# Side-chain swaps in a nanobody against a bacterial L,D-TPase domain protein

The target, a bacterial L,D-TPase catalytic domain-containing protein, has the sequence: MKKYLFFYIITSLFLFANTSSPSKSKGLKADLVTVVKSQRKMYLSCKGKILKKYDIALGGNPVGHKRVRGDQKTPEGKYKLDYFKPNSSFYKALHISYPNRKDHQNARKLGKSPGGSIMIHGQPNNREIKKSFFQRYNDWTAGCIALENDEMDEVLHLVNVGTPIHIKP

The starting binder, a nanobody of 119 residues, has the sequence: EVKLVESGGGLVQPGGSLRLSCAASGFTFRYYPMGWYRQTPGKQRDLVADISTSGSTNYGDSVKGRFTISRDNTKNTVYLQMNSLKPEDTAVYYCARLDFLADGIEFYWGQGTQVTVSS

The site consists mostly of target loops, including G60 and N61, G70 and Q72, S89 and F90, and parts of the stretch from P124 to C144, while strands contribute K85 and M119. Numbering is sequential along each chain and follows no antibody scheme. All structures and binding effects here are computed estimates, not measurements.

Each trial modifies the parent, the best design so far. The first parent, the starting nanobody, cannot be placed reliably on the target.

## Trial 1: Y31→A

With Y31→A, affinity for the target will probably decrease. The swap reduces an aromatic CDR1 side chain to a methyl group. Neither version has a dependable pose, so no particular contact explains the loss, and the parent is kept.

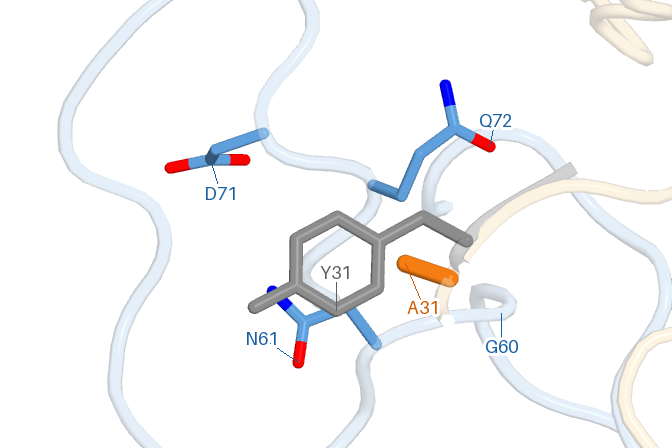
Y31→A near target G60, N61 and Q72, with the old side chain gray, the new one orange and target residues blue. Each close-up shows one of several predicted models, with close polar atoms joined by dashes; the description keeps to bonds found in a majority of the models.

## Trial 2: Y32→T

Y32→T makes predicted binding weaker. Threonine keeps a hydroxyl at this CDR1 position but gives up the ring and its reach. These may matter, although both poses are too uncertain to show how. Y32 stays.

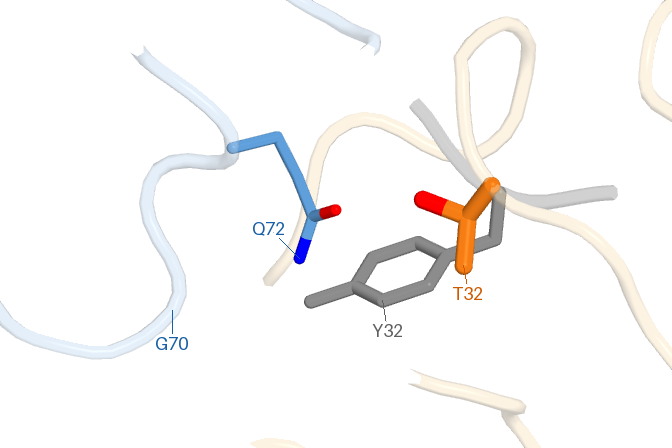
Y32→T beside target G70 and Q72.

## Trial 3: I105→F

The binder is modified through I105→F, and its computed affinity falls. A branched aliphatic side chain in CDR3 becomes a larger, flat ring. Without a reliable placement the cause remains open, and isoleucine is retained.

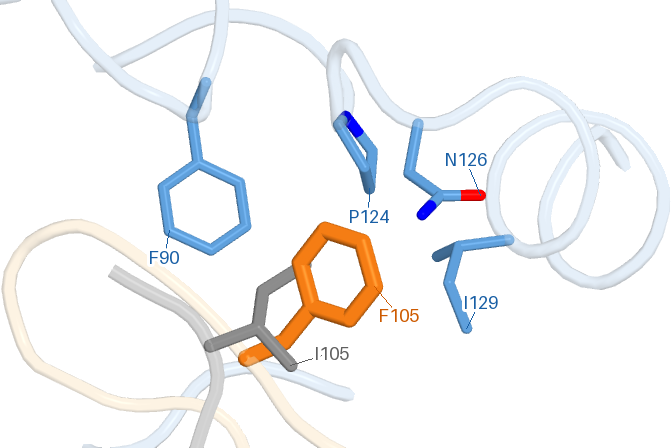
I105→F with target F90, P124 and I129.

## Trial 4: S56→N

The binder is changed by S56→N, with essentially no net effect on predicted binding. One small polar CDR2 residue replaces another, and the pose remains unresolved. The parent stands.

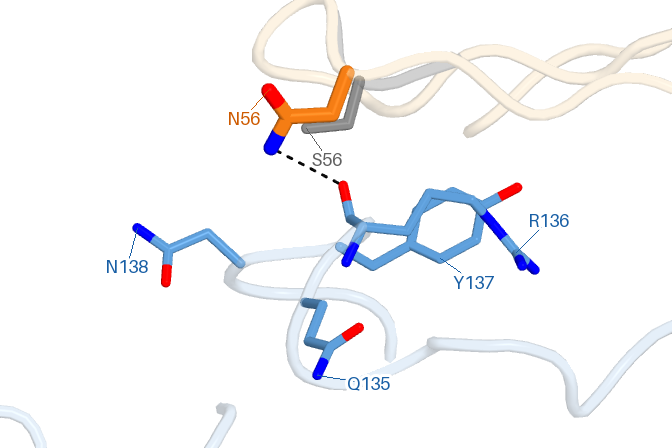
S56→N alongside target Q135 to N138.

## Trial 5: F100→P

The modelled affinity conferred by F100→P trails that of the parent. Proline removes both an aromatic ring and a backbone NH from CDR3 and restricts the loop. The uncertain structures cannot separate these effects, and the swap is dropped.

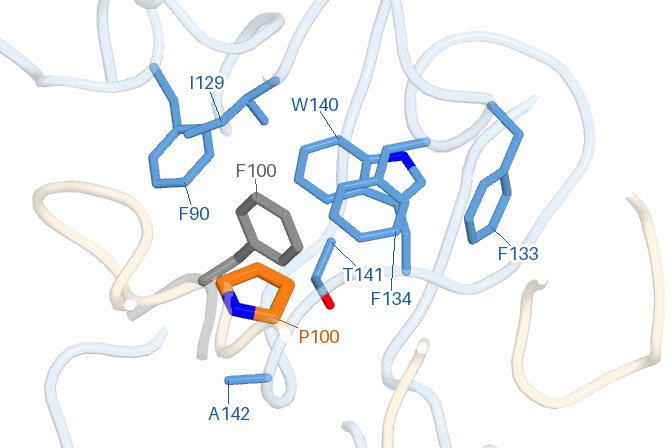
F100→P among target F90, I129, W140 and A142.

## Trial 6: G104→H

With G104→H, affinity will probably stay about where it is. This CDR3 position appears to tolerate a side chain without profiting from histidine, though neither design has trustworthy contacts. Glycine remains.

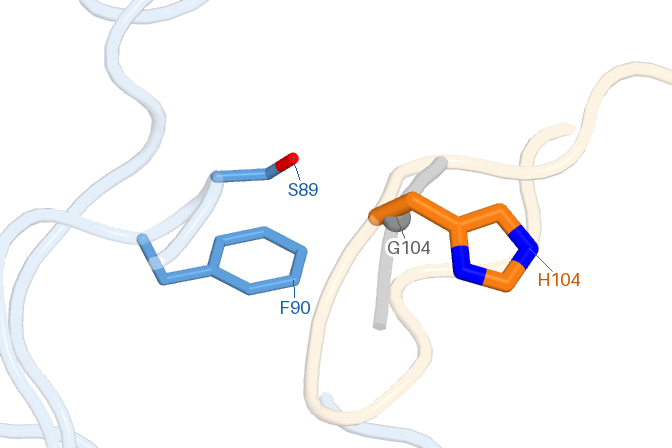
G104→H near target S89 and F90.

## Trial 7: F100→H

F100→H is predicted to weaken binding. Histidine preserves a ring and the backbone NH but is smaller and more polar. Together with the proline result, this suggests a need for a large hydrophobic group, although no settled pose supports the inference. F100 is kept.

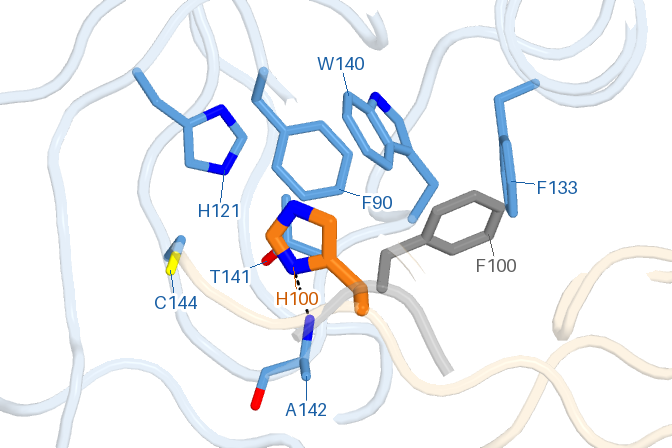
F100→H with target F90, H121, W140 and C144.

## Trial 8: S56→I

Through S56→I, the binder's computed affinity rises. The nanobody can now be placed on the target, with I56 in CDR2 just grazing target F133, Q135 and N138. Since asparagine makes little difference here, nonpolar bulk or branching may be what helps, but such light contacts hardly explain the gain. This design becomes the parent.

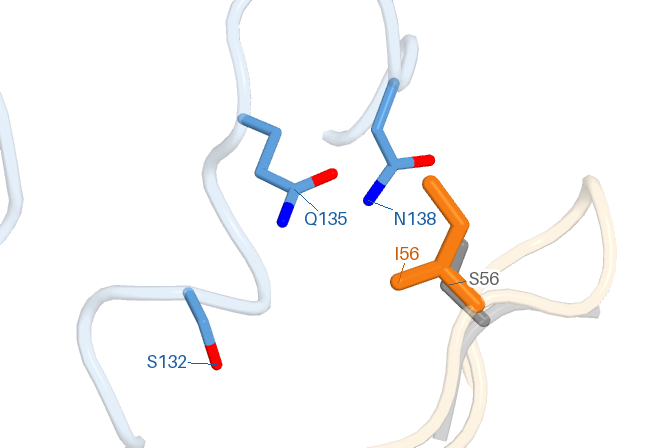
S56→I near target S132, Q135 and N138.

## Trial 9: D99→N

The binder is changed by D99→N, and a predicted enhancement of binding follows. In CDR3, D99 has no consistent partner on the target, whereas N99 hydrogen-bonds to target Q72. The amide removes a negative charge and can donate as well as accept hydrogen bonds, which plausibly suits a glutamine partner.

The gain comes despite losses elsewhere: binder Y32 gives up its own hydrogen bond to Q72, and binder N58 and I105 no longer rest against target S132 and P124, respectively. N99 is carried forward with I56.

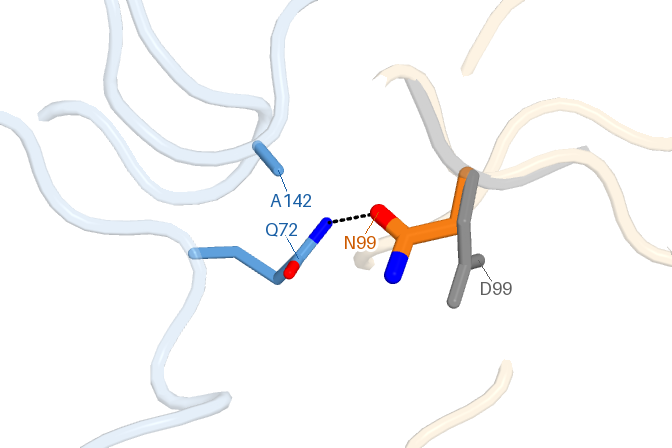
D99→N beside target Q72 and A142.

## Trial 10: Y31→R

The affinity expected from Y31→R falls far short of the parent's. In the parent, Y31 hydrogen-bonds to target N61 and lies against both N61 and Q72. With arginine, the binder loses its defined pose. Arginine can form hydrogen bonds but is flexible and charged, so this result and the earlier alanine suggest that the surface favors tyrosine's flat ring and hydroxyl. Y31 stays.

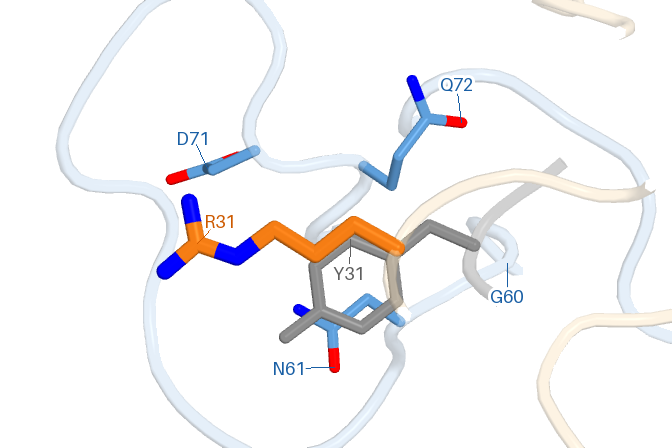
Y31→R with target G60, N61, D71 and Q72.

## Trial 11: I56→S + E106→D

With I56→S + E106→D, affinity will probably decrease sharply. I56, which in this parent leans on target R136, reverts to a serine that only brushes Q135 and N138. Position 106 in CDR3 has no stable target contact with either acid. A new contact between binder L47 and target E128 does not compensate. Losing isoleucine is a plausible cause given trial 8, but the shorter acid may contribute too. Neither swap is kept.

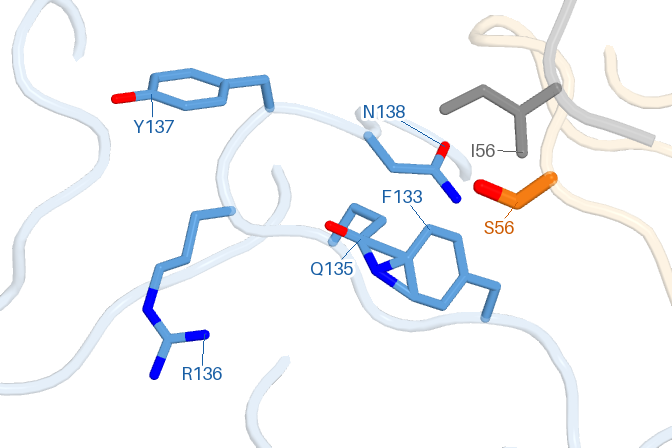
I56→S near target Q135, R136 and N138.

## Trial 12: F100→L

F100→L makes modelled binding far weaker. The parent's F100 nestles among target F90, F133 and W140, while its backbone hydrogen-bonds to that of target A142. The leucine variant cannot be positioned with confidence. Hydrophobicity alone therefore seems insufficient, and this aromatic cluster probably needs the size and flat face of phenylalanine. The parent is retained.

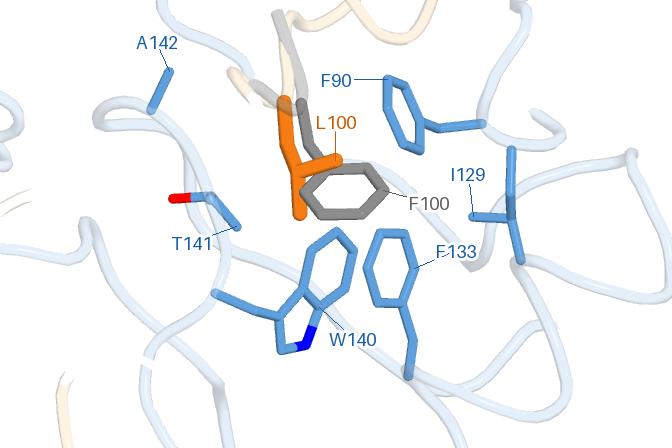
F100→L among target F90, F133, W140 and A142.

## Trial 13: P33→T + T53→N

The binder is modified through P33→T + T53→N, and its predicted affinity rises. Position 33 in CDR1 only skims target W140 before and after. Position 53 in CDR2 trades marginal contact with target N138 and D139 for equally marginal contact with G60 and D139.

The clearer changes lie elsewhere: framework L47 settles against target E128, and binder S54 gains a hydrogen bond to the backbone of target Y137. The pair may act indirectly by adjusting how the loops sit. Neither swap can be credited alone, and both enter the parent.

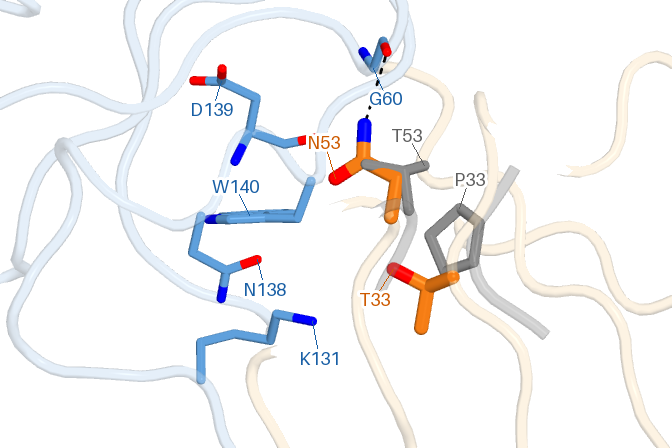
P33→T + T53→N with target G60, N138, D139 and W140.

## Trial 14: F100→P

The new parent is changed by F100→P, and a large impairment of computed binding follows. F100 contacts target F90, I129 and W140 and makes the backbone hydrogen bond with A142. Proline meets F90, F133, W140 and T141, but that bond disappears, consistent with its lack of an NH.

The pose also shifts. Binder L98 reaches target F133, while L47 leaves target E128, and binder S52 and S54 lose their hydrogen bonds to target N138 and Y137. F100 thus appears to orient the wider interface, and it is kept.

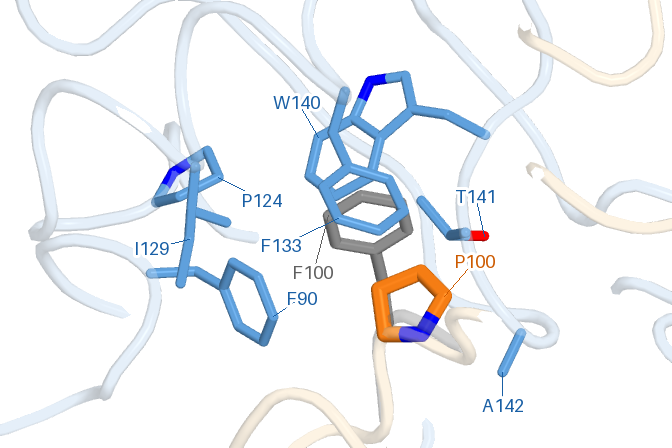
F100→P amid target F90, I129, F133, W140 and A142.

## Trial 15: D103→Y

The predicted affinity conferred by D103→Y roughly equals that of the parent. With either residue, this CDR3 position hydrogen-bonds to target S89 through its backbone, which probably explains why so different a side chain matters little. The swap is not adopted.

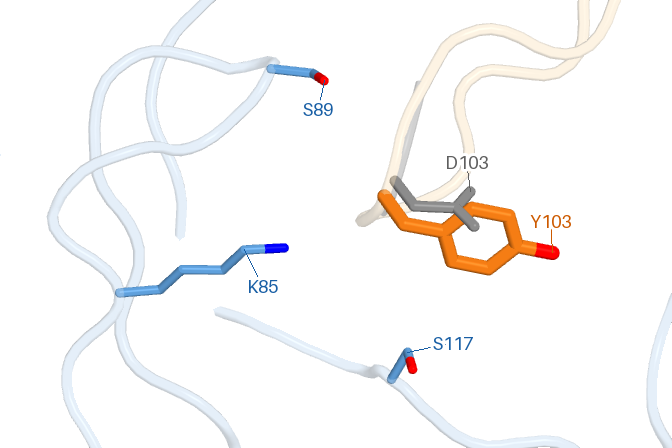
D103→Y near target K85, S89 and S117.

## The final design: P33→T + T53→N + S56→I + D99→N

The best design overall comes from trial 13: EVKLVESGGGLVQPGGSLRLSCAASGFTFRYYTMGWYRQTPGKQRDLVADISNSGITNYGDSVKGRFTISRDNTKNTVYLQMNSLKPEDTAVYYCARLNFLADGIEFYWGQGTQVTVSS

It is predicted to bind far better than the starting nanobody, although its interface is modelled with only moderate confidence.

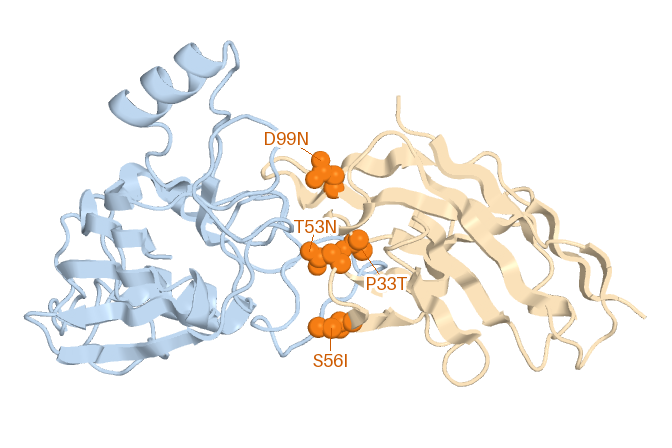
The final complex, with the target pale blue, the binder pale orange and side chains that differ from the start as orange spheres.

## What the target wants from a binder

The predictions favor phenylalanine at binder position 100, with its ring against target F90, I129 and W140 and its backbone paired with A142. Binder I105 extends this hydrophobic contact over F90 and I129, while binder A102 lies against target S117 and M119. In CDR1, tyrosine is preferred at both 31, which covers target G60, N61 and Q72, and 32, which meets Q72.

In CDR2, the small hydroxyl side chains of S52 and S54 hydrogen-bond to target N138 and Y137, and isoleucine at 56, resting on the same segment, outperforms the small polar residues tried. Asparagine is favored over aspartate at 99, although its bond to Q72 is not among the final design's main contacts. T33 and N53 are supported only as a pair. Binder positions 103 and 104 tolerate the swaps tried without benefit. In the framework, L47 contacts target E128, and binder D46 places a like charge near that glutamate, a possible liability that remains untested.

The predictions argue against replacing either CDR1 tyrosine, enlarging I105 to phenylalanine and, most consistently, exchanging F100 for proline, histidine or leucine.